# Designing a minibinder for a Marinobacter host attachment protein

The target is a host attachment protein from an unclassified Marinobacter, possibly a single domain of it.

Target sequence: MNKWVLVADSSRARVFQMPQPRGDLEELTTMVNPAARLKEHDLVSDSPGAHGDGAMAGRHRMPQKNTARSIANREFAREIAQWLRQAHNENRFDALVIVAAPHFLGELRPELDEQVRQMVTEEMSLDITRASPSEIAATLARHQ

Starting binder: EEISYEELLEDEDFYESFFRFLAAYAAASGGGSYMVFTHEEYLRFLDEFAELYEEAKAEKQAQ

This is the structural model for those sequences.
Amino acid sequence: MNKWVLVADSSRARVFQMPQPRGDLEELTTMVNPAARLKEHDLVSDSPGAHGDGAMAGRHRMPQKNTARSIANREFAREIAQWLRQAHNENRFDALVIVAAPHFLGELRPELDEQVRQMVTEEMSLDITRASPSEIAATLARHQ
Amino acid sequence: EEISYEELLEDEDFYESFFRFLAAYAAASGGGSYMVFTHEEYLRFLDEFAELYEEAKAEKQAQ
């Protein structure tokens, strides 16, 4: 049995293999969504959306910034789901634990296709994407 | 290797700088919306960036 653990937030997704029954995690893959951070920074300074003609600072920036971030986060969730679908089609895992920051879990769950959802054994709403593999393993052990 | 790069990423300035570096790299490489790394590739990028980051800090010390 190949049990995988996905640990994610809106900026990064980390994929680990967890050997049964022990929880020594082996980190396999990292997916990064740099656009979520770059778009926030760009919208505060000389963002691409603002350097058109003369119509200037403040036009549409604040609403578009919030909408663009929400769109980028959902796109990242969709890409994660697609990547998991492809990995499942390649028989790379047959059980999946999902650990995601609360808001991002809500974005991710609807994007998972049925084949991947059938492999999910546990979902945890935890913001631990920046934790070490040892800390993640300890957290999983507490949830059993 | 045994390196936990999560210790490098505990520094918030390092973390933000690394993500800005990746965003610029993705834009130059054709504008993908996200990047996927094997763990070995990720460690290699982190290590290369860490050297650049430390060089930048050293130049800031020089007057």

Every structure and effect described here comes from computational prediction rather than measurement.

## The binder's second helix and its neighbors

Problem: In the starting binder, our initial reference, Leu22 rests against target Val32 and Pro34, while Tyr42 hydrogen-bonds to target Arg12 and touches Thr30. What follows from changing Leu22 to His and Tyr42 to Arg?

Solution: The predicted effect is strongly negative, and no reliable bound arrangement emerges. Histidine may suit the nonpolar patch poorly, and arginine may repel Arg12, but their contributions cannot be separated.

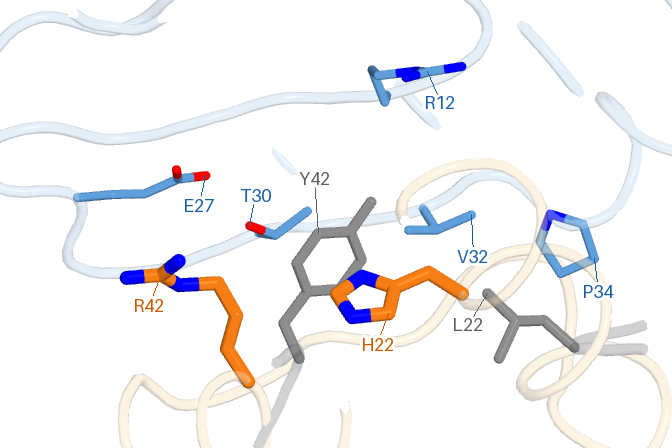
Leu22 to His and Tyr42 to Arg near target Arg12, Thr30, Val32 and Pro34, with old side chains gray, new ones orange and target residues blue. Dashes in these pictures mark polar contacts in a single prediction; the text counts only contacts that most of the models share.

Problem: Binder Arg20 has no consistent target contact. Does Arg20 to His matter?

Solution: The predicted effect is neutral, so the reference stays. Histidine only grazes target Arg37, Leu38 and Asp42, probably too lightly to matter.

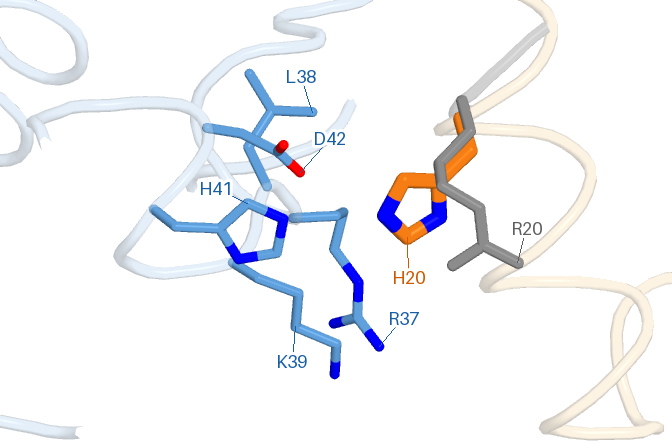
Arg20 to His near target Arg37, Leu38 and Asp42.

Problem: Binder Glu16 lies against target Arg37 in a salt bridge, and Met35 forms a backbone hydrogen bond with target Val32. How does Glu16 to Asp with Met35 to Ile fare?

Solution: With a positive predicted effect, this candidate becomes the reference. Asp16 bridges to target Arg37 and Lys39, Ile35 keeps the backbone bond, and binder Tyr15 gains a hydrogen bond to target Arg12. The shorter acid may fit better, or isoleucine may stabilize the strand.

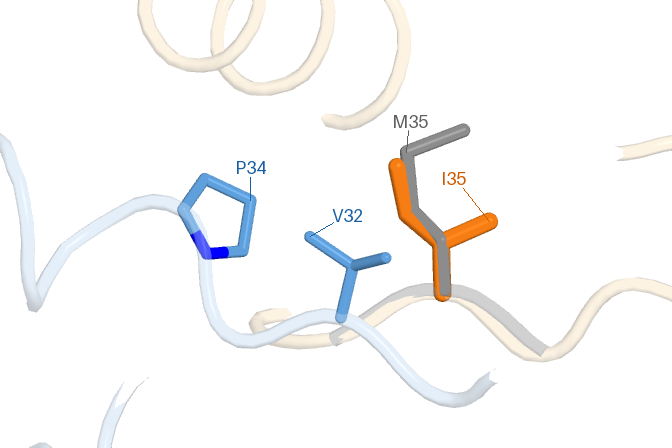
Met35 to Ile near target Val32 and Pro34.

Problem: Binder Glu6 forms salt bridges with target Arg12 and Arg14. What does Glu6 to Asn do?

Solution: The predicted effect is negligible, and Glu6 stays. Asparagine gives up the bridges and touches target Ser132, suggesting that these charge pairs contribute little overall.

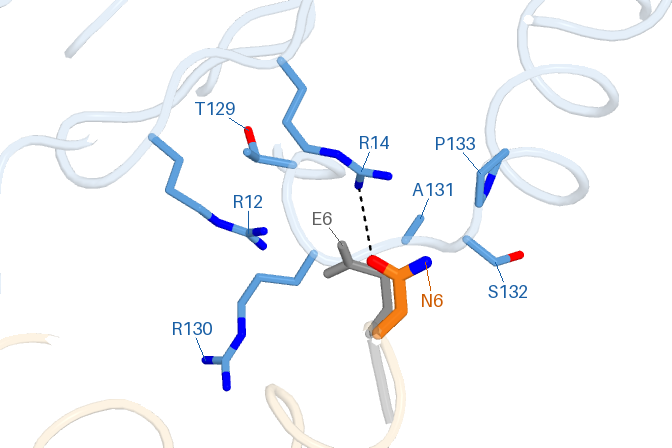
Glu6 to Asn near target Arg12, Arg14 and Ser132.

## The paired strands and flanking contacts

Problem: Binder Phe37 pairs its backbone with target Thr30 and lays its ring against Val32. What happens with Phe37 to Ile?

Solution: The predicted effect is strongly negative. The backbone bond survives but the Val32 contact disappears, so the ring's reach probably matters more than hydrophobicity alone.

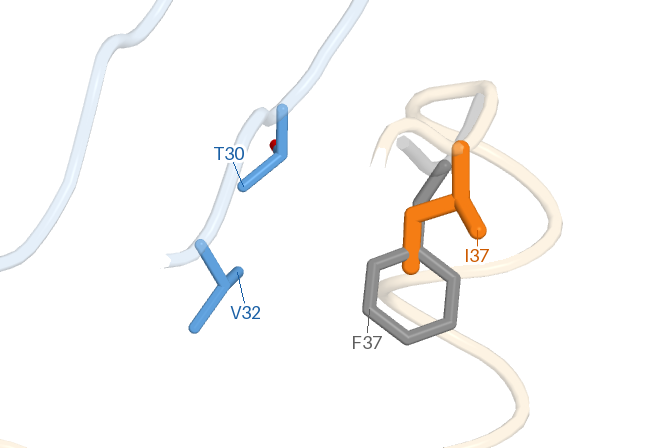
Phe37 to Ile near target Thr30 and Val32.

Problem: Binder Glu6 pairs with target Arg12 and Arg14, and Leu22 touches target Val32. What comes of Glu6 to Tyr with Leu22 to Asn?

Solution: This pair has a large negative predicted effect. Tyr6 hydrogen-bonds to target Arg14 and touches Ser132 and Pro133, while Asn22 meets Val32 and Pro34. A polar amide on that nonpolar patch is a plausible cause, though neither change is isolated.

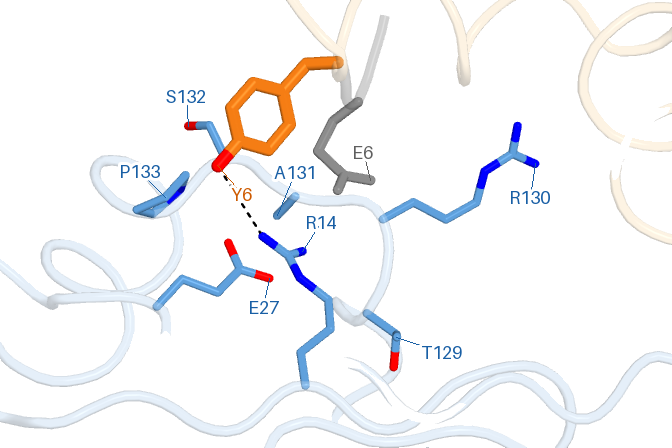
Glu6 to Tyr near target Arg14, Ser132 and Pro133.

Problem: Binder Glu12 forms salt bridges with target Arg37 and Arg130, as Glu6 does with Arg12 and Arg14. How does Glu6 to Asp with Glu12 to Leu compare?

Solution: Here the predicted effect is negative. Asp6 touches only target Ser132, and Leu12 finds no lasting partner. Binder Tyr15 also loses its Arg12 bond and Arg130 contact, and Phe19 leaves Arg12. Since Asn6 shed its bridges harmlessly, losing the acid at 12 is the likelier cause.

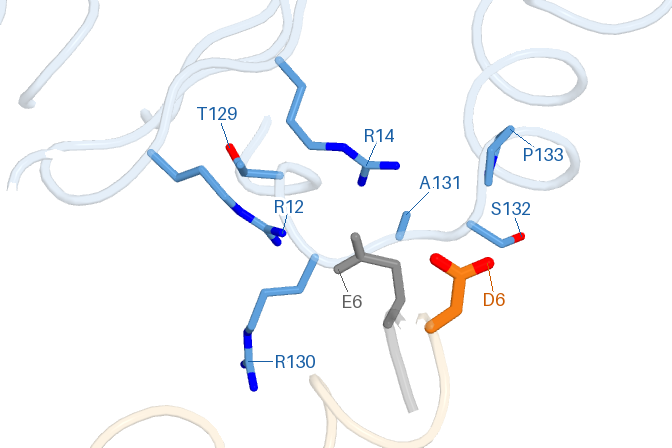
Glu6 to Asp near target Arg12, Arg14 and Ser132.

Problem: Binder Tyr34, in a loop, lies against target Phe76 and Glu79 and hydrogen-bonds to the latter. What does Tyr34 to Phe bring?

Solution: The predicted effect is positive, giving a new reference. The ring now touches target Asn33 and Glu75 as well, and binder Arg20 reaches target Leu38. Without its hydroxyl, the ring may settle more snugly, outweighing the lost bond.

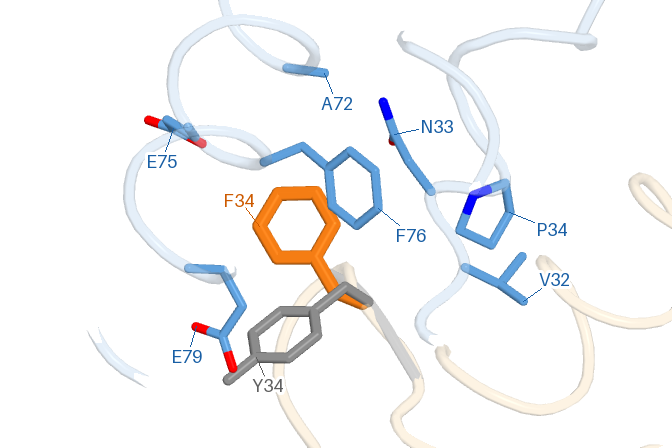
Tyr34 to Phe among target Asn33, Glu75, Phe76 and Glu79.

## Around target Val32 and Pro34

Problem: Binder Leu22 sits against target Val32. What is the effect of Leu22 to Lys?

Solution: A strongly negative effect is predicted, and the complex cannot be modelled with confidence. Burying a charge here is probably costly. The histidine and asparagine candidates also fit a preference for a nonpolar side chain.

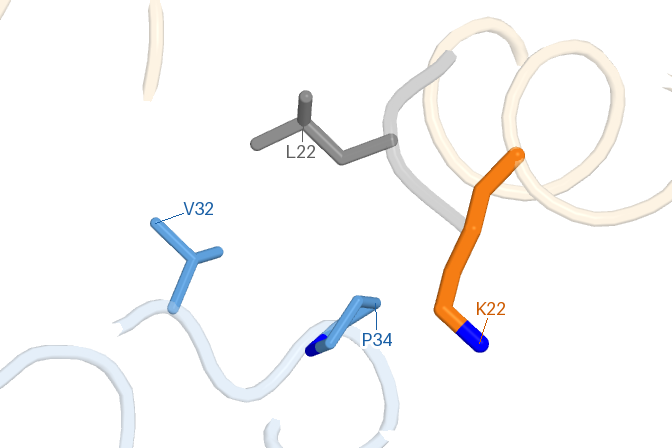
Leu22 to Lys near target Val32 and Pro34.

Problem: Binder Phe19 touches target Ser11, Arg12, Val32, Asn33, Pro34 and Arg37. Arg20 now touches target Leu38 and bridges to Asp42. What about Phe19 to Met with Arg20 to Val?

Solution: Together their predicted effect is positive, and both enter the reference. Met19 retains Val32, Pro34 and Arg37, Val20 retains Leu38, and binder Tyr15 gains a hydrogen bond to target Ser11. Flexible methionine may make room for Tyr15, or valine may suit Leu38 better. Neither is tested alone.

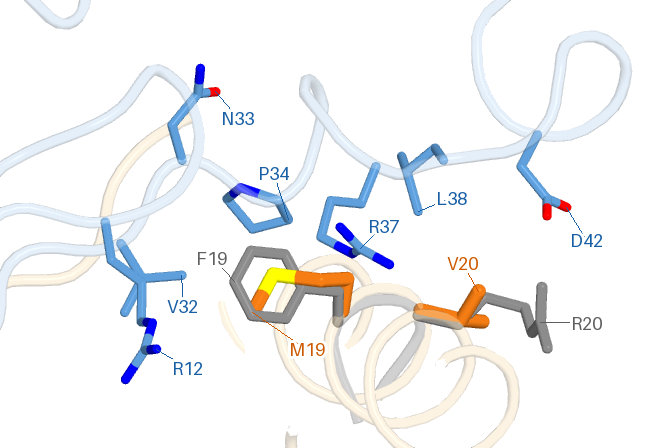
Phe19 to Met and Arg20 to Val near target Val32, Pro34, Arg37 and Leu38.

## The arginine-rich surface and the strand edge

Problem: Binder Glu10 only brushes target Arg130, while Val36 touches target Met31 and Trp83. What results from Glu10 to Lys with Val36 to Ile?

Solution: The predicted effect is neutral, leaving the reference unchanged. Lys10 skims target Arg130 and Glu135, and Ile36 keeps valine's partners, so little seems to change at the interface.

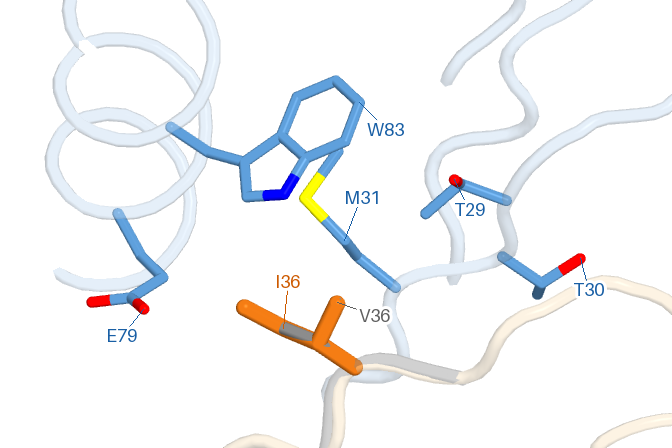
Val36 to Ile near target Met31 and Trp83.

Problem: Binder Ser33 grazes target Val32 and Pro34, and Tyr42 hydrogen-bonds to target Arg12 while touching Thr30. How does Ser33 to Lys with Tyr42 to Phe perform?

Solution: No appreciable effect is predicted, and neither is kept. Lys33 forms a salt bridge with target Glu75, while Phe42 keeps only Thr30. The gain and loss may cancel, or both may be minor.

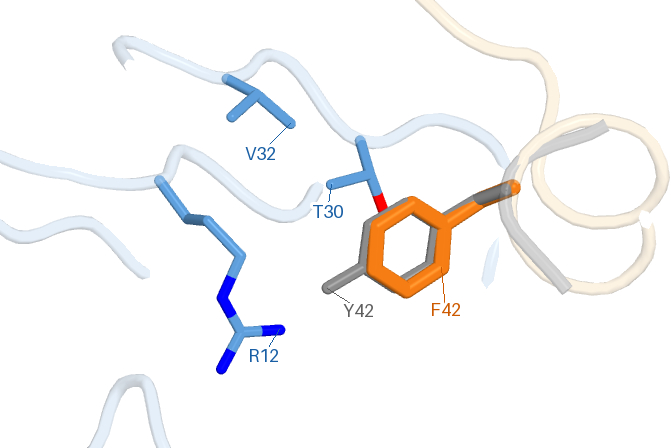
Tyr42 to Phe near target Arg12 and Thr30.

Problem: Binder Tyr15 hydrogen-bonds to target Ser11 and Arg12 and nestles against Arg12, Arg37 and Arg130, which Glu10 brushes. What follows from Glu10 to Lys with Tyr15 to Leu?

Solution: The predicted effect turns out negative. Lys10 stays marginal, and Leu15 keeps only Arg37. Binder Glu6 loses its Arg12 bridge, and Leu9 its backbone bond to Arg130. Lys10 was tolerated earlier, so the missing ring and hydroxyl are the likelier cause.

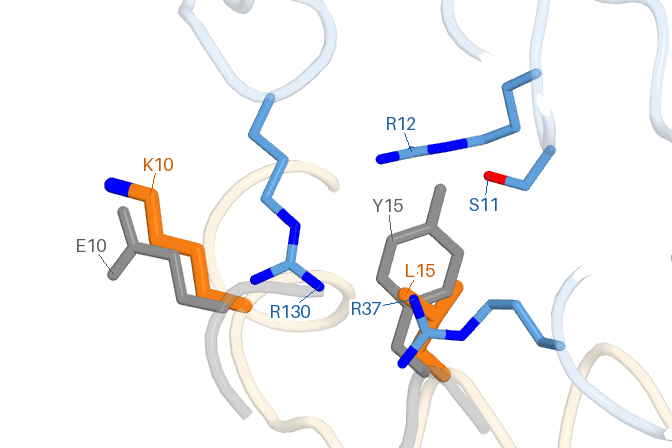
Tyr15 to Leu and Glu10 to Lys near target Ser11, Arg12, Arg37 and Arg130.

Problem: Binder Val36 contacts target Met31 and Trp83. What does Val36 to Ile do alone?

Solution: Its predicted effect is neutral, so valine remains. Isoleucine touches the same residues, and its extra carbon apparently adds little.

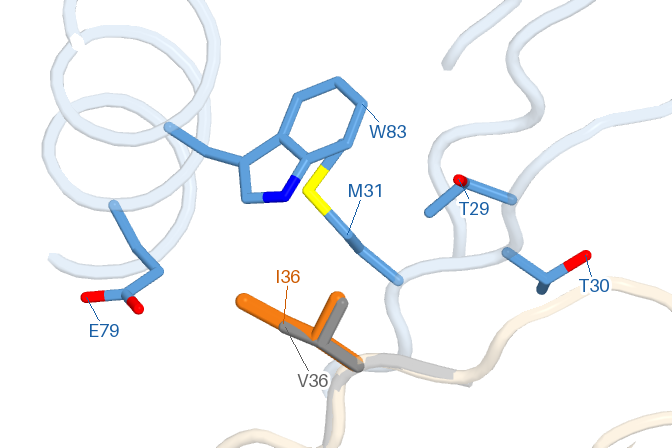
Val36 to Ile near target Met31, Glu79 and Trp83.

Problem: Binder Asp16 forms a salt bridge with target Arg37. How does Asp16 to Trp fare?

Solution: The predicted effect is sharply negative. Tryptophan lies against target Arg37 and Leu38 but cannot form the bridge. Binder Tyr15 loses its Arg12 bond and Val20 loses Leu38, suggesting that the bulk also disturbs the helix's fit.

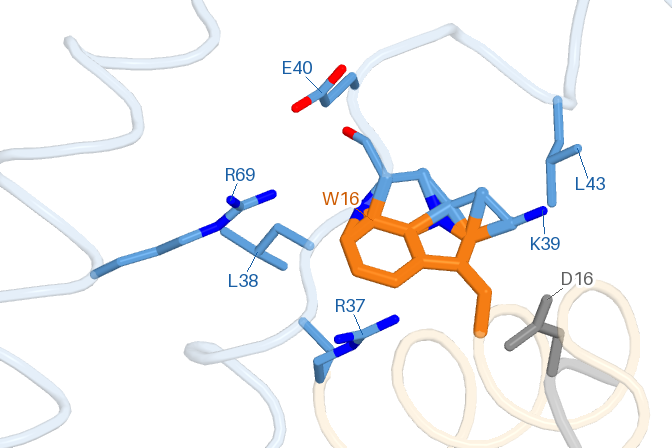
Asp16 to Trp near target Arg37, Leu38 and Lys39.

Problem: Binder Glu10 brushes target Arg130, and Glu12 bridges to target Arg37 and Arg130. What comes of Glu10 to Lys with Glu12 to Asp?

Solution: The reference stands, as the predicted effect is negligible. Asp12 preserves the bridges, suggesting that either acid serves. Lys10 adds a backbone hydrogen bond to Arg130 and a salt bridge to target Glu135, without evident benefit.

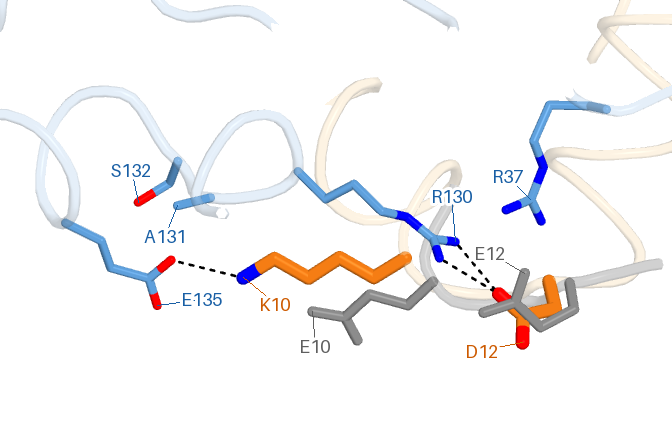
Glu10 to Lys and Glu12 to Asp near target Arg37, Arg130 and Glu135.

Problem: Binder Glu10 lightly touches target Arg130, while Tyr42 meets target Arg12 and Thr30. What happens with Glu10 to Lys and Tyr42 to Phe?

Solution: The predicted effect is neutral, and neither is adopted. Lys10 bridges to target Glu135, and Phe42 keeps Thr30 but loses the Arg12 bond. The hydroxyl seems dispensable, although a new salt bridge could again mask its loss.

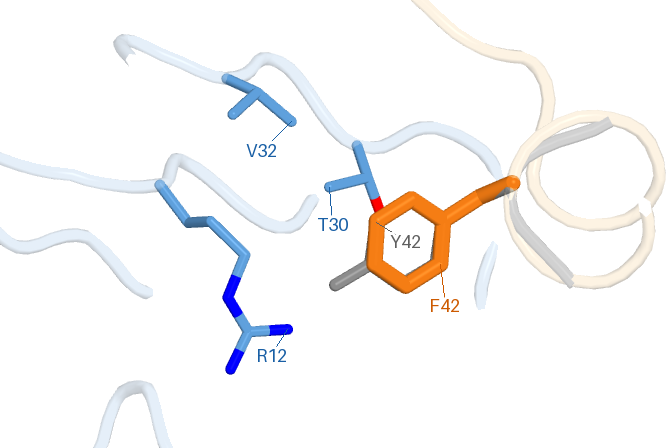
Tyr42 to Phe near target Arg12, Thr30 and Val32.

## What this target wants from a binder

The best design combines Glu16 to Asp, Phe19 to Met, Arg20 to Val, Tyr34 to Phe and Met35 to Ile. Its predicted gain over the start is large, and its interface is confidently modelled.

Final binder: EEISYEELLEDEDFYDSFMVFLAAYAAASGGGSFIVFTHEEYLRFLDEFAELYEEAKAEKQAQ

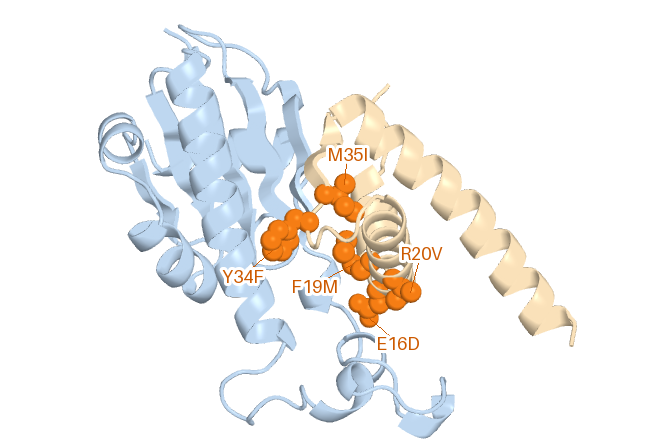
The final complex, with the target pale blue, the binder pale orange and side chains that differ from the start as orange spheres.

The predictions favor backbone pairing of binder residues 35, 37 and 39 with target Val32, Thr30 and Leu28, beside a nonpolar cluster. Binder Met19, Leu22 and Phe37 cover target Val32, Val20 meets target Leu38, and Phe34 lies against target Phe76. Valine or isoleucine serves at binder position 36.

Facing target Arg12, Arg37 and Arg130, they favor binder Tyr15 with acids at 12 and 16. Binder positions 6, 10 and 33 appear more forgiving, and extra salt bridges from 10 or 33 show no net benefit.

They disfavor polar or charged residues at binder position 22, a bulky uncharged residue at 16, and trading the ring at 37, or probably at 15, for an aliphatic side chain.